Researcher: How does a small helical protein hold on to a surface where greasy side chains sit among acidic groups and loop backbone? It has to cover the nonpolar part without stranding polar groups away from water. The target is a serine/threonine protein kinase from Cystobacterineae, and the binder is an 85-residue minibinder.

Target sequence: MLPMNATRLPSLVLISCLGFGCTASGVSIRPDGGPGPQPCSEKALEAMKILQLRPGDSSSAEIDANQSHQQGITVNDGPVESYLTEDLGPLSPVTRLYGQIWTGGPNVVIRYYEARPPDGETIPICAVARLGRGGLLKKPGPRPGSAVLEFSRTGIYIVDSFR

Starting binder sequence: MSLLELAKEVLEDIDYYYRRMMRNKRRGGKRGHKDELYYKYLFYLALKAQKELLKLMSKKEIKELAKENPKKWKKYEKYFKKYIQ

Folding the sequences together gives this model.
Amino acid sequence: MLPMNATRLPSLVLISCLGFGCTASGVSIRPDGGPGPQPCSEKALEAMKILQLRPGDSSSAEIDANQSHQQGITVNDGPVESYLTEDLGPLSPVTRLYGQIWTGGPNVVIRYYEARPPDGETIPICAVARLGRGGLLKKPGPRPGSAVLEFSRTGIYIVDSFR
Amino acid sequence: MSLLELAKEVLEDIDYYYRRMMRNKRRGGKRGHKDELYYKYLFYLALKAQKELLKLMSKKEIKELAKENPKKWKKYEKYFKKYIQ
């Protein structure tokens, strides 16, 4: 089997929190409840430069890899696994995107830190979920730390920092 | 697994990703360019891994690595000159 685990140095620029409440990762919370600014890791910027993924490059994704073809999904603060439905540069469809969700602000915010192509290595990236120029519009969820999104799909946009 | 054995495997990966990158570069087109960039990233990642291994290996181990596959070693040794000094 190639490539081997031994040939893949960890490209781990971020350690995912599998529990809820990843604010311990150092992301501040704005007065409106949304996440504050966060830099992209040096490894993500380097990888995106080599892959020619530039700020503003876009694609689309299903937000929750475990829910498909549904109108309306409930999302919760914490880790998220999405997948691309179209190419994002060299990243093909079904590439998994790993990130975090914040539901506490005016819109749902999703920031993605890693991509894993089918049968491929995990790659550090920086991308956000957006629909058009706005964030992800939400309705109140069934509990604190949750929100309902009208669509299961989102645009994915490469960024060079999280604002 | 020993550092030498690991370095042998990484050398094979360096050559594999390089050949894939170059094949896709010659193929061209939109898909060729996308696949070239993917293998270019993996090639650089493998080079980075090898550099770290060479820092940890003795001169004897590095000589043994070079003798194991002299053609592949010679093909890529330019990327490692400051680490094998």

Modeller: All structures and binding outcomes here are computed, and none has been checked by experiment. The starting binder engages through its second helix. Its L37, Y38, K40, Y41 and Y44 cover a patch formed by the target's A47, I50, L51, P90 and I123. At one end, binder R31 and K34 form salt bridges with target D87, and at the other, binder K48 pairs with target E46.

Researcher: Each round builds on the best design so far, the parent sequence. Is this binder improved by L37->K?

Modeller: It appears not; predicted binding worsens sharply. Binder L37 rests against the target's L51, Q52 and P90, whereas the lysine variant has no reliable docked position. Placing a charge against leucine and proline probably costs hydration with little in return.

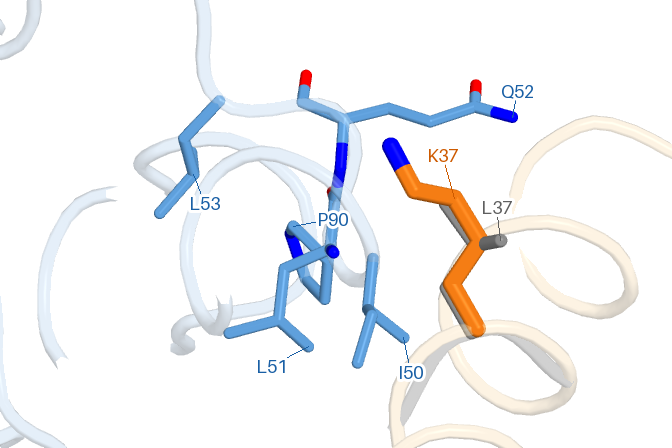
L37->K, with the variant laid onto the parent's pose, showing the old side chain in gray, the new in orange and target residues including L51, Q52 and P90 in blue. The close-ups each come from a single predicted structure, whose polar contacts are dashed; the text counts only contacts that most of the models share.

Researcher: For binding to the target, is the variant with L6->M and H33->S an upgrade or a downgrade?

Modeller: A predicted downgrade. Binder L6, in the first helix, has no stable contact, while H33 hydrogen-bonds to target Q52. With both mutations, the binder's placement becomes uncertain. Serine may be too short to reach that glutamine, but methionine could also disturb the binder's own packing.

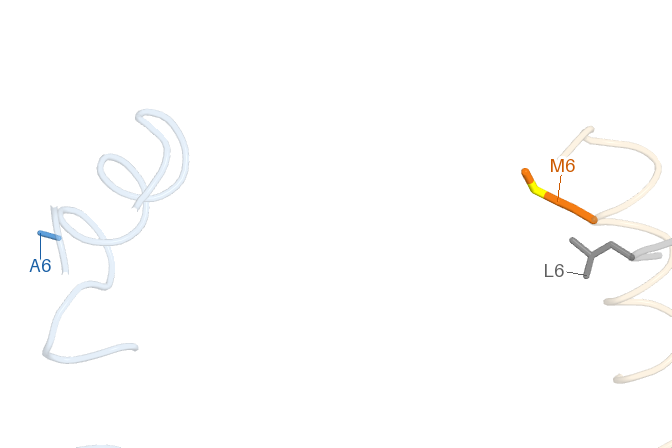
L6->M, shown with target A6.

Researcher: Would K34->T likely compromise the hold of the binder on the target?

Modeller: Yes, and severely, by the prediction. Binder K34 pairs with target D87 and lies along G89 and P90 in the same loop. With threonine, no convincing bound arrangement emerges. Its short, beta-branched side chain may fit this loop poorly, and it also tends to destabilize helices.

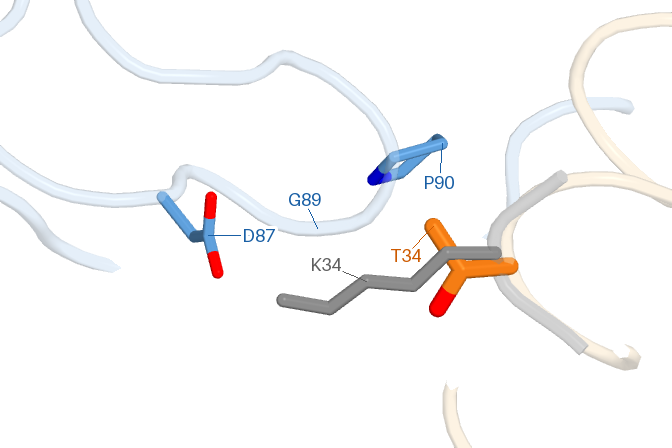
K34->T beside target D87, G89 and P90.

Researcher: Is the binder improved by E12->D?

Modeller: It appears not; predicted binding hardly changes. The binder shifts on the target, but neither acid at this first-helix position makes a lasting contact. The starting design remains the parent sequence.

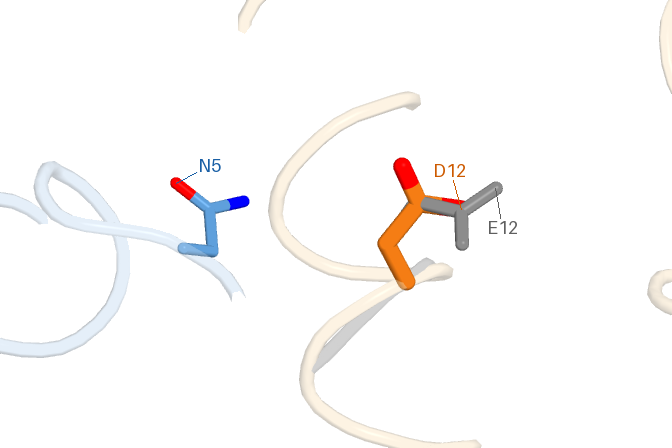
E12->D with target N5, the old binder laid onto the new pose.

Researcher: Is K40->M together with K48->R an upgrade or a downgrade?

Modeller: A downgrade in modelled binding. Binder K40 leans on target I50, and binder K48 pairs with target E46 while sitting near the like-charged target K43. The variant cannot be placed with confidence. Methionine could in principle keep the packing and arginine the salt bridge, so the contacts don't explain the loss.

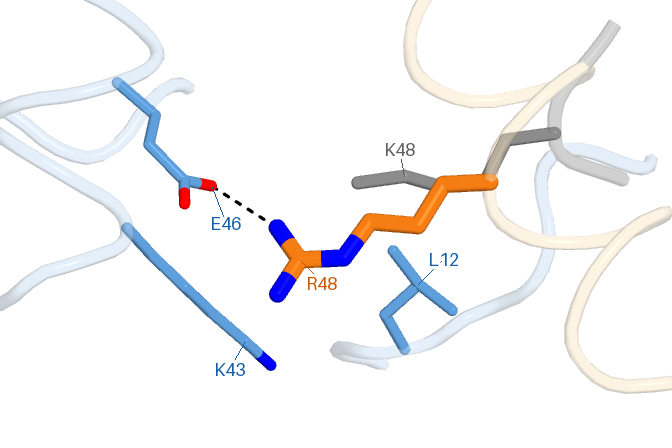
K48->R with target L12, K43 and E46.

Researcher: Would L37->S with K40->D likely compromise the hold?

Modeller: Yes, a large loss is predicted. The parent uses these side chains to cover the target's I50, L51, Q52 and P90, and the variant finds no dependable pose. Two short polar residues probably offer too little nonpolar surface, though their separate shares are unknown.

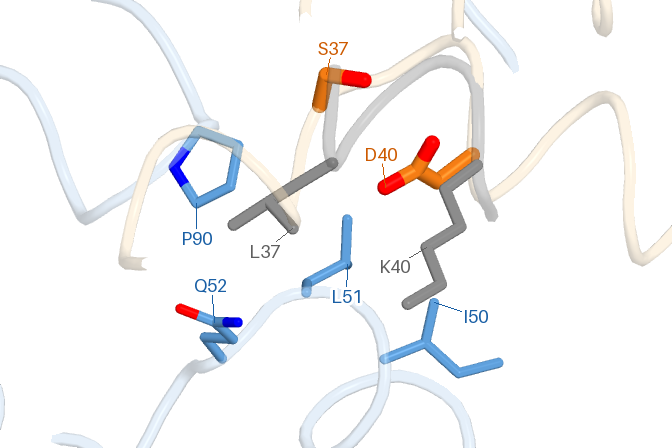
L37->S and K40->D, laid onto the parent's pose, with target I50, L51, Q52 and P90.

Researcher: Is the binder improved by D13->N?

Modeller: It appears so; predicted binding improves, and this becomes the parent sequence. Binder D13, in the first helix, has no stable contact, and N13 only grazes target P3. The pose shifts, with binder Y38 gaining a hydrogen bond to the backbone of target E121 and binder H33 losing its bond to target Q52. Removing the charge may help indirectly, since so faint a contact explains little.

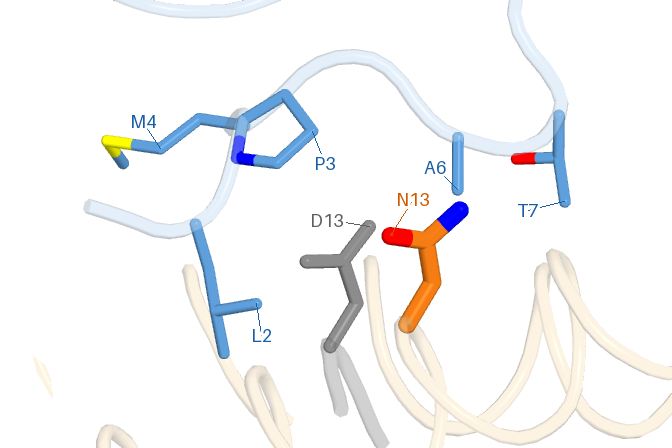
D13->N with target L2, P3, M4, A6 and T7.

Researcher: Is the variant with K34->R and Y41->I an upgrade or a downgrade?

Modeller: A computed downgrade, with a different pose. Binder residue 34 leaves the target's D87 and P90 and lies against its E46 instead. Binder I41 meets the same target residues as the tyrosine: A47, I50, L51 and I123. Losing the loop contact or the broad aromatic ring could each matter, and this round cannot separate them.

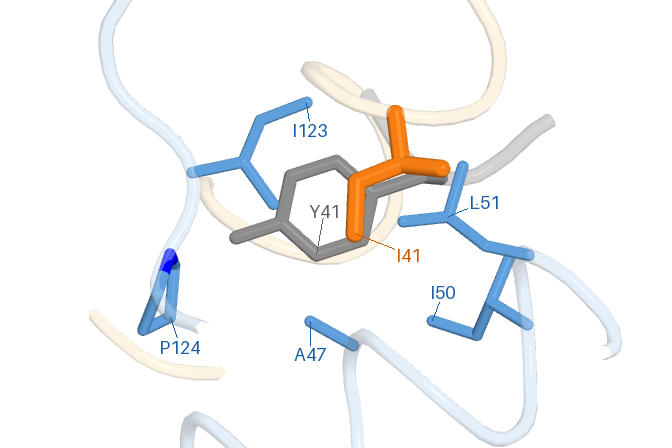
Y41->I among target A47, I50, L51, I123 and P124.

Researcher: Would K34->N likely compromise the hold?

Modeller: Unlikely; the hold is predicted to tighten, and N34 joins the parent sequence. The binder gives up its salt bridge to target D87, but asparagine hydrogen-bonds to the backbone of target G89 and nestles against G89 and P90. An exposed salt bridge is often worth little, and a well-placed amide may be worth more. Given the threonine result, the benefit seems to come from specific geometry rather than simply from a shorter, neutral side chain.

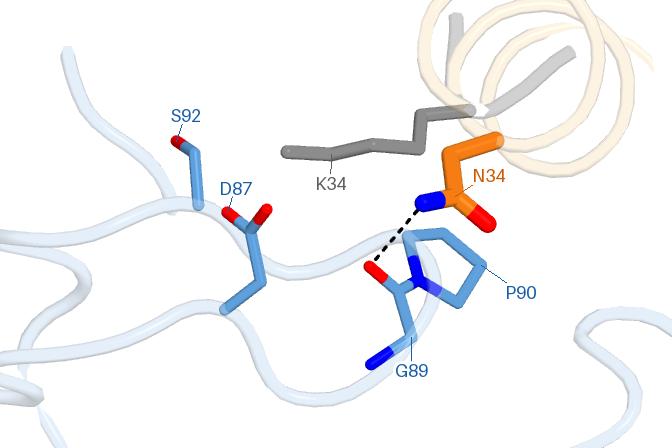
K34->N beside target D87, G89, P90 and S92.

Researcher: Is the binder improved by K30->R?

Modeller: It appears not; expected binding stays about level, so K30 remains. This second-helix position keeps its positive charge, and neither side chain consistently reaches the target.

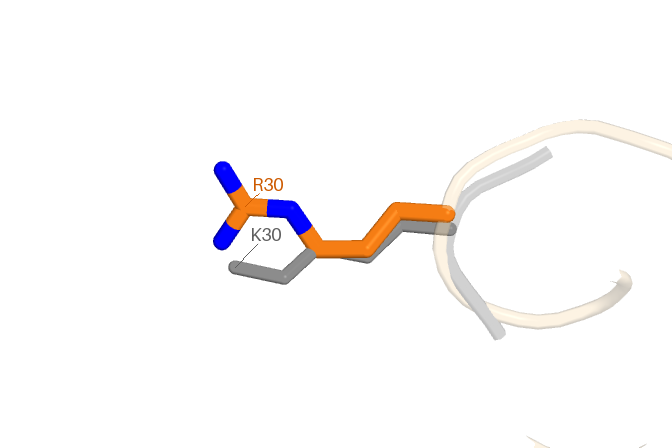
K30->R, with no target residue near enough to draw.

Researcher: Is N34->K with L56->G an upgrade or a downgrade?

Modeller: A downgrade, as modelled. Binder K34 regains the salt bridge to target D87 and still touches G89 and P90, but the backbone hydrogen bond is gone, which fits the earlier preference for asparagine. Binder position 56 has no stable target contact either way, although glycine there could loosen the second helix and add to the loss.

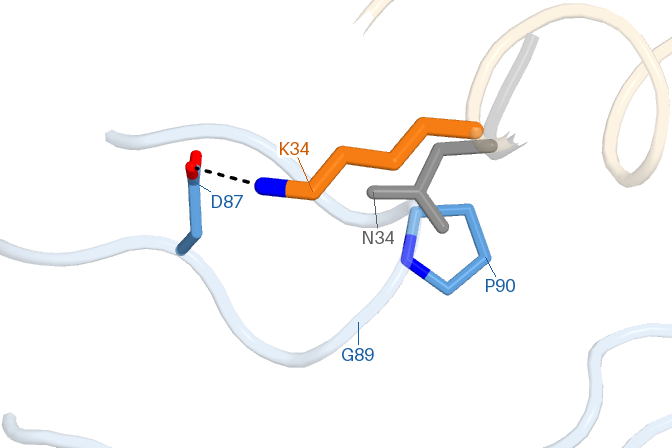
N34->K with target D87, G89 and P90, the old binder laid onto the new pose.

Researcher: Would R31->V likely compromise the hold?

Modeller: Yes, a weaker hold is expected. In this parent, binder R31 no longer has its original salt bridge, and valine makes no steady contact either. The pose shifts, however, and binder N34 loses its packing against target G89. Beta-branched valine, one turn from that asparagine, may disturb how the helix presents it.

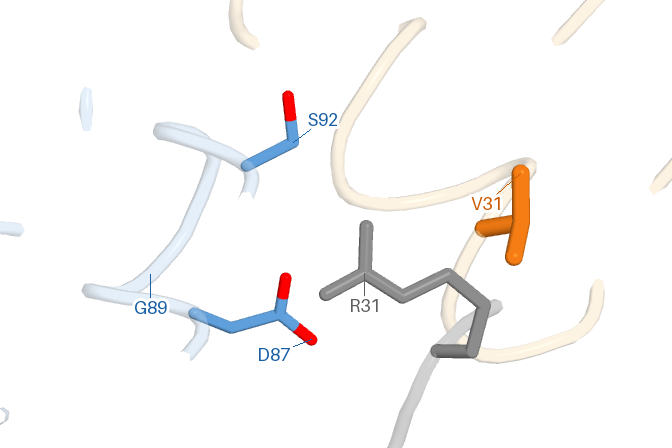
R31->V with target D87, G89 and S92.

Researcher: Is the current parent sequence improved by E12->D?

Modeller: It appears not; the prediction is again much the same. Neither side chain engages the target steadily, and the binder keeps E12.

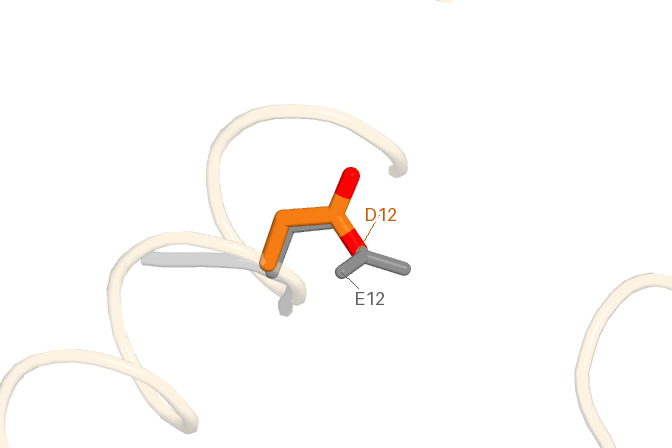
E12->D, with no target residue within drawing range.

Researcher: Is the variant with D35->R and Y38->M an upgrade or a downgrade?

Modeller: A predicted upgrade, and both mutations enter the parent sequence. Binder Y38 lies against the target's P117 and I123, whereas M38 reaches its L51, P90 and I123. Flexible methionine may settle better into the patch that binder L37 and Y41 already cover, even though binder N34 loses its packing on target G89. Binder position 35 has no lasting contact before or after, but its charge reversal could matter, so neither mutation gets sole credit.

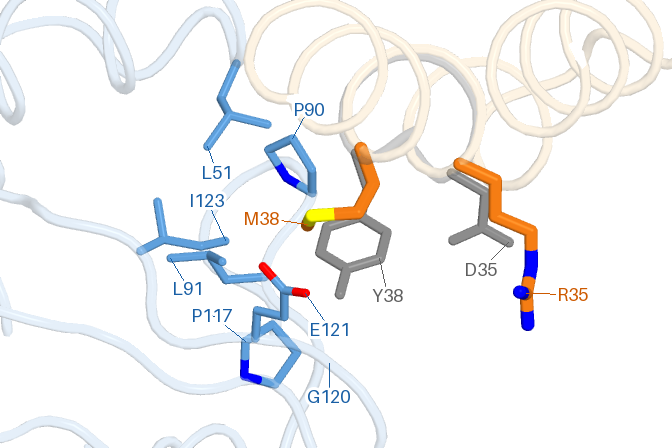
Y38->M and D35->R with target residues including L51, P90, P117 and I123.

Researcher: Would H33->F likely compromise the hold?

Modeller: Yes, the modelled hold weakens greatly. In this parent, binder H33 once more hydrogen-bonds to target Q52, which phenylalanine merely brushes. Its ring has no donor or acceptor, so the lost polar pairing is a plausible cause.

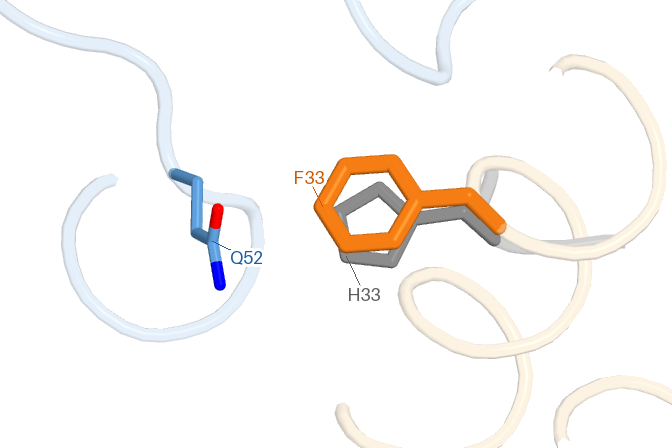
H33->F beside target Q52.

Researcher: Is the binder improved by K40->R with Y44->K?

Modeller: It appears not; computed binding worsens. Binder residue 40 rests on target I50 either way. Binder Y44 hydrogen-bonds to target E46 and lies against both E46 and I50, while K44 retains only the I50 contact, despite its complementary charge. Losing the ring and hydroxyl may be the cost, though the arginine could contribute.

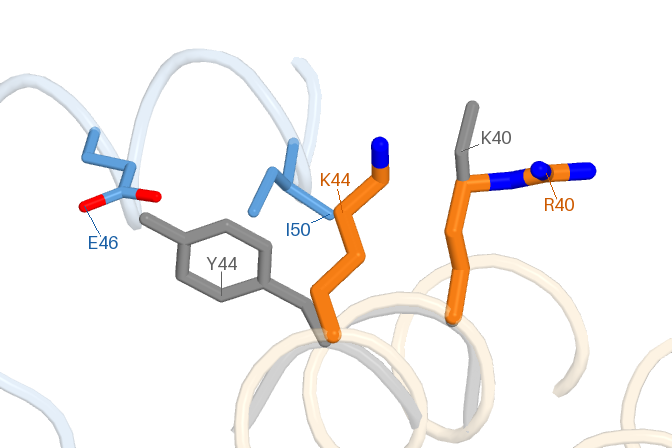
Y44->K and K40->R with target E46 and I50.

Researcher: Which design comes out best overall?

Modeller: The one carrying D13->N, K34->N, D35->R and Y38->M. It is predicted to bind far better than the start, with moderate confidence in the modelled interface.

Final binder sequence: MSLLELAKEVLENIDYYYRRMMRNKRRGGKRGHNRELMYKYLFYLALKAQKELLKLMSKKEIKELAKENPKKWKKYEKYFKKYIQ

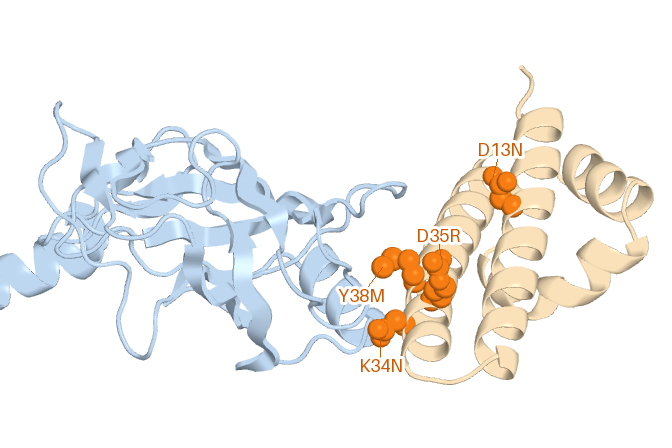
The whole final complex, with the target pale blue, the binder pale orange and side chains that differ from the start as orange spheres.

Researcher: What does this target want from a binder?

Modeller: The predictions favor a helix with a nonpolar central face. Binder L37, M38 and Y41 supply aliphatic and aromatic surface over the target's A47, I50, L51, P90 and I123, with binder K40 alongside target I50. Around that center they favor well-placed polar partners: binder H33 for target Q52, the amide of binder N34 for the backbone of target G89, and binder Y44 and K48 for target E46. Away from the main patch, they prefer asparagine to aspartate at binder position 13.

Single mutations in the binder argue against lysine at 37, phenylalanine at 33, threonine at 34 and valine at 31. The preferences at 35, 38, 40, 41, 44 and 48 are less certain, because those positions change only in pairs. The predictions also caution against meeting every target acid with a positive charge, since at binder position 34 a neutral bond to the loop backbone fares better than a salt bridge.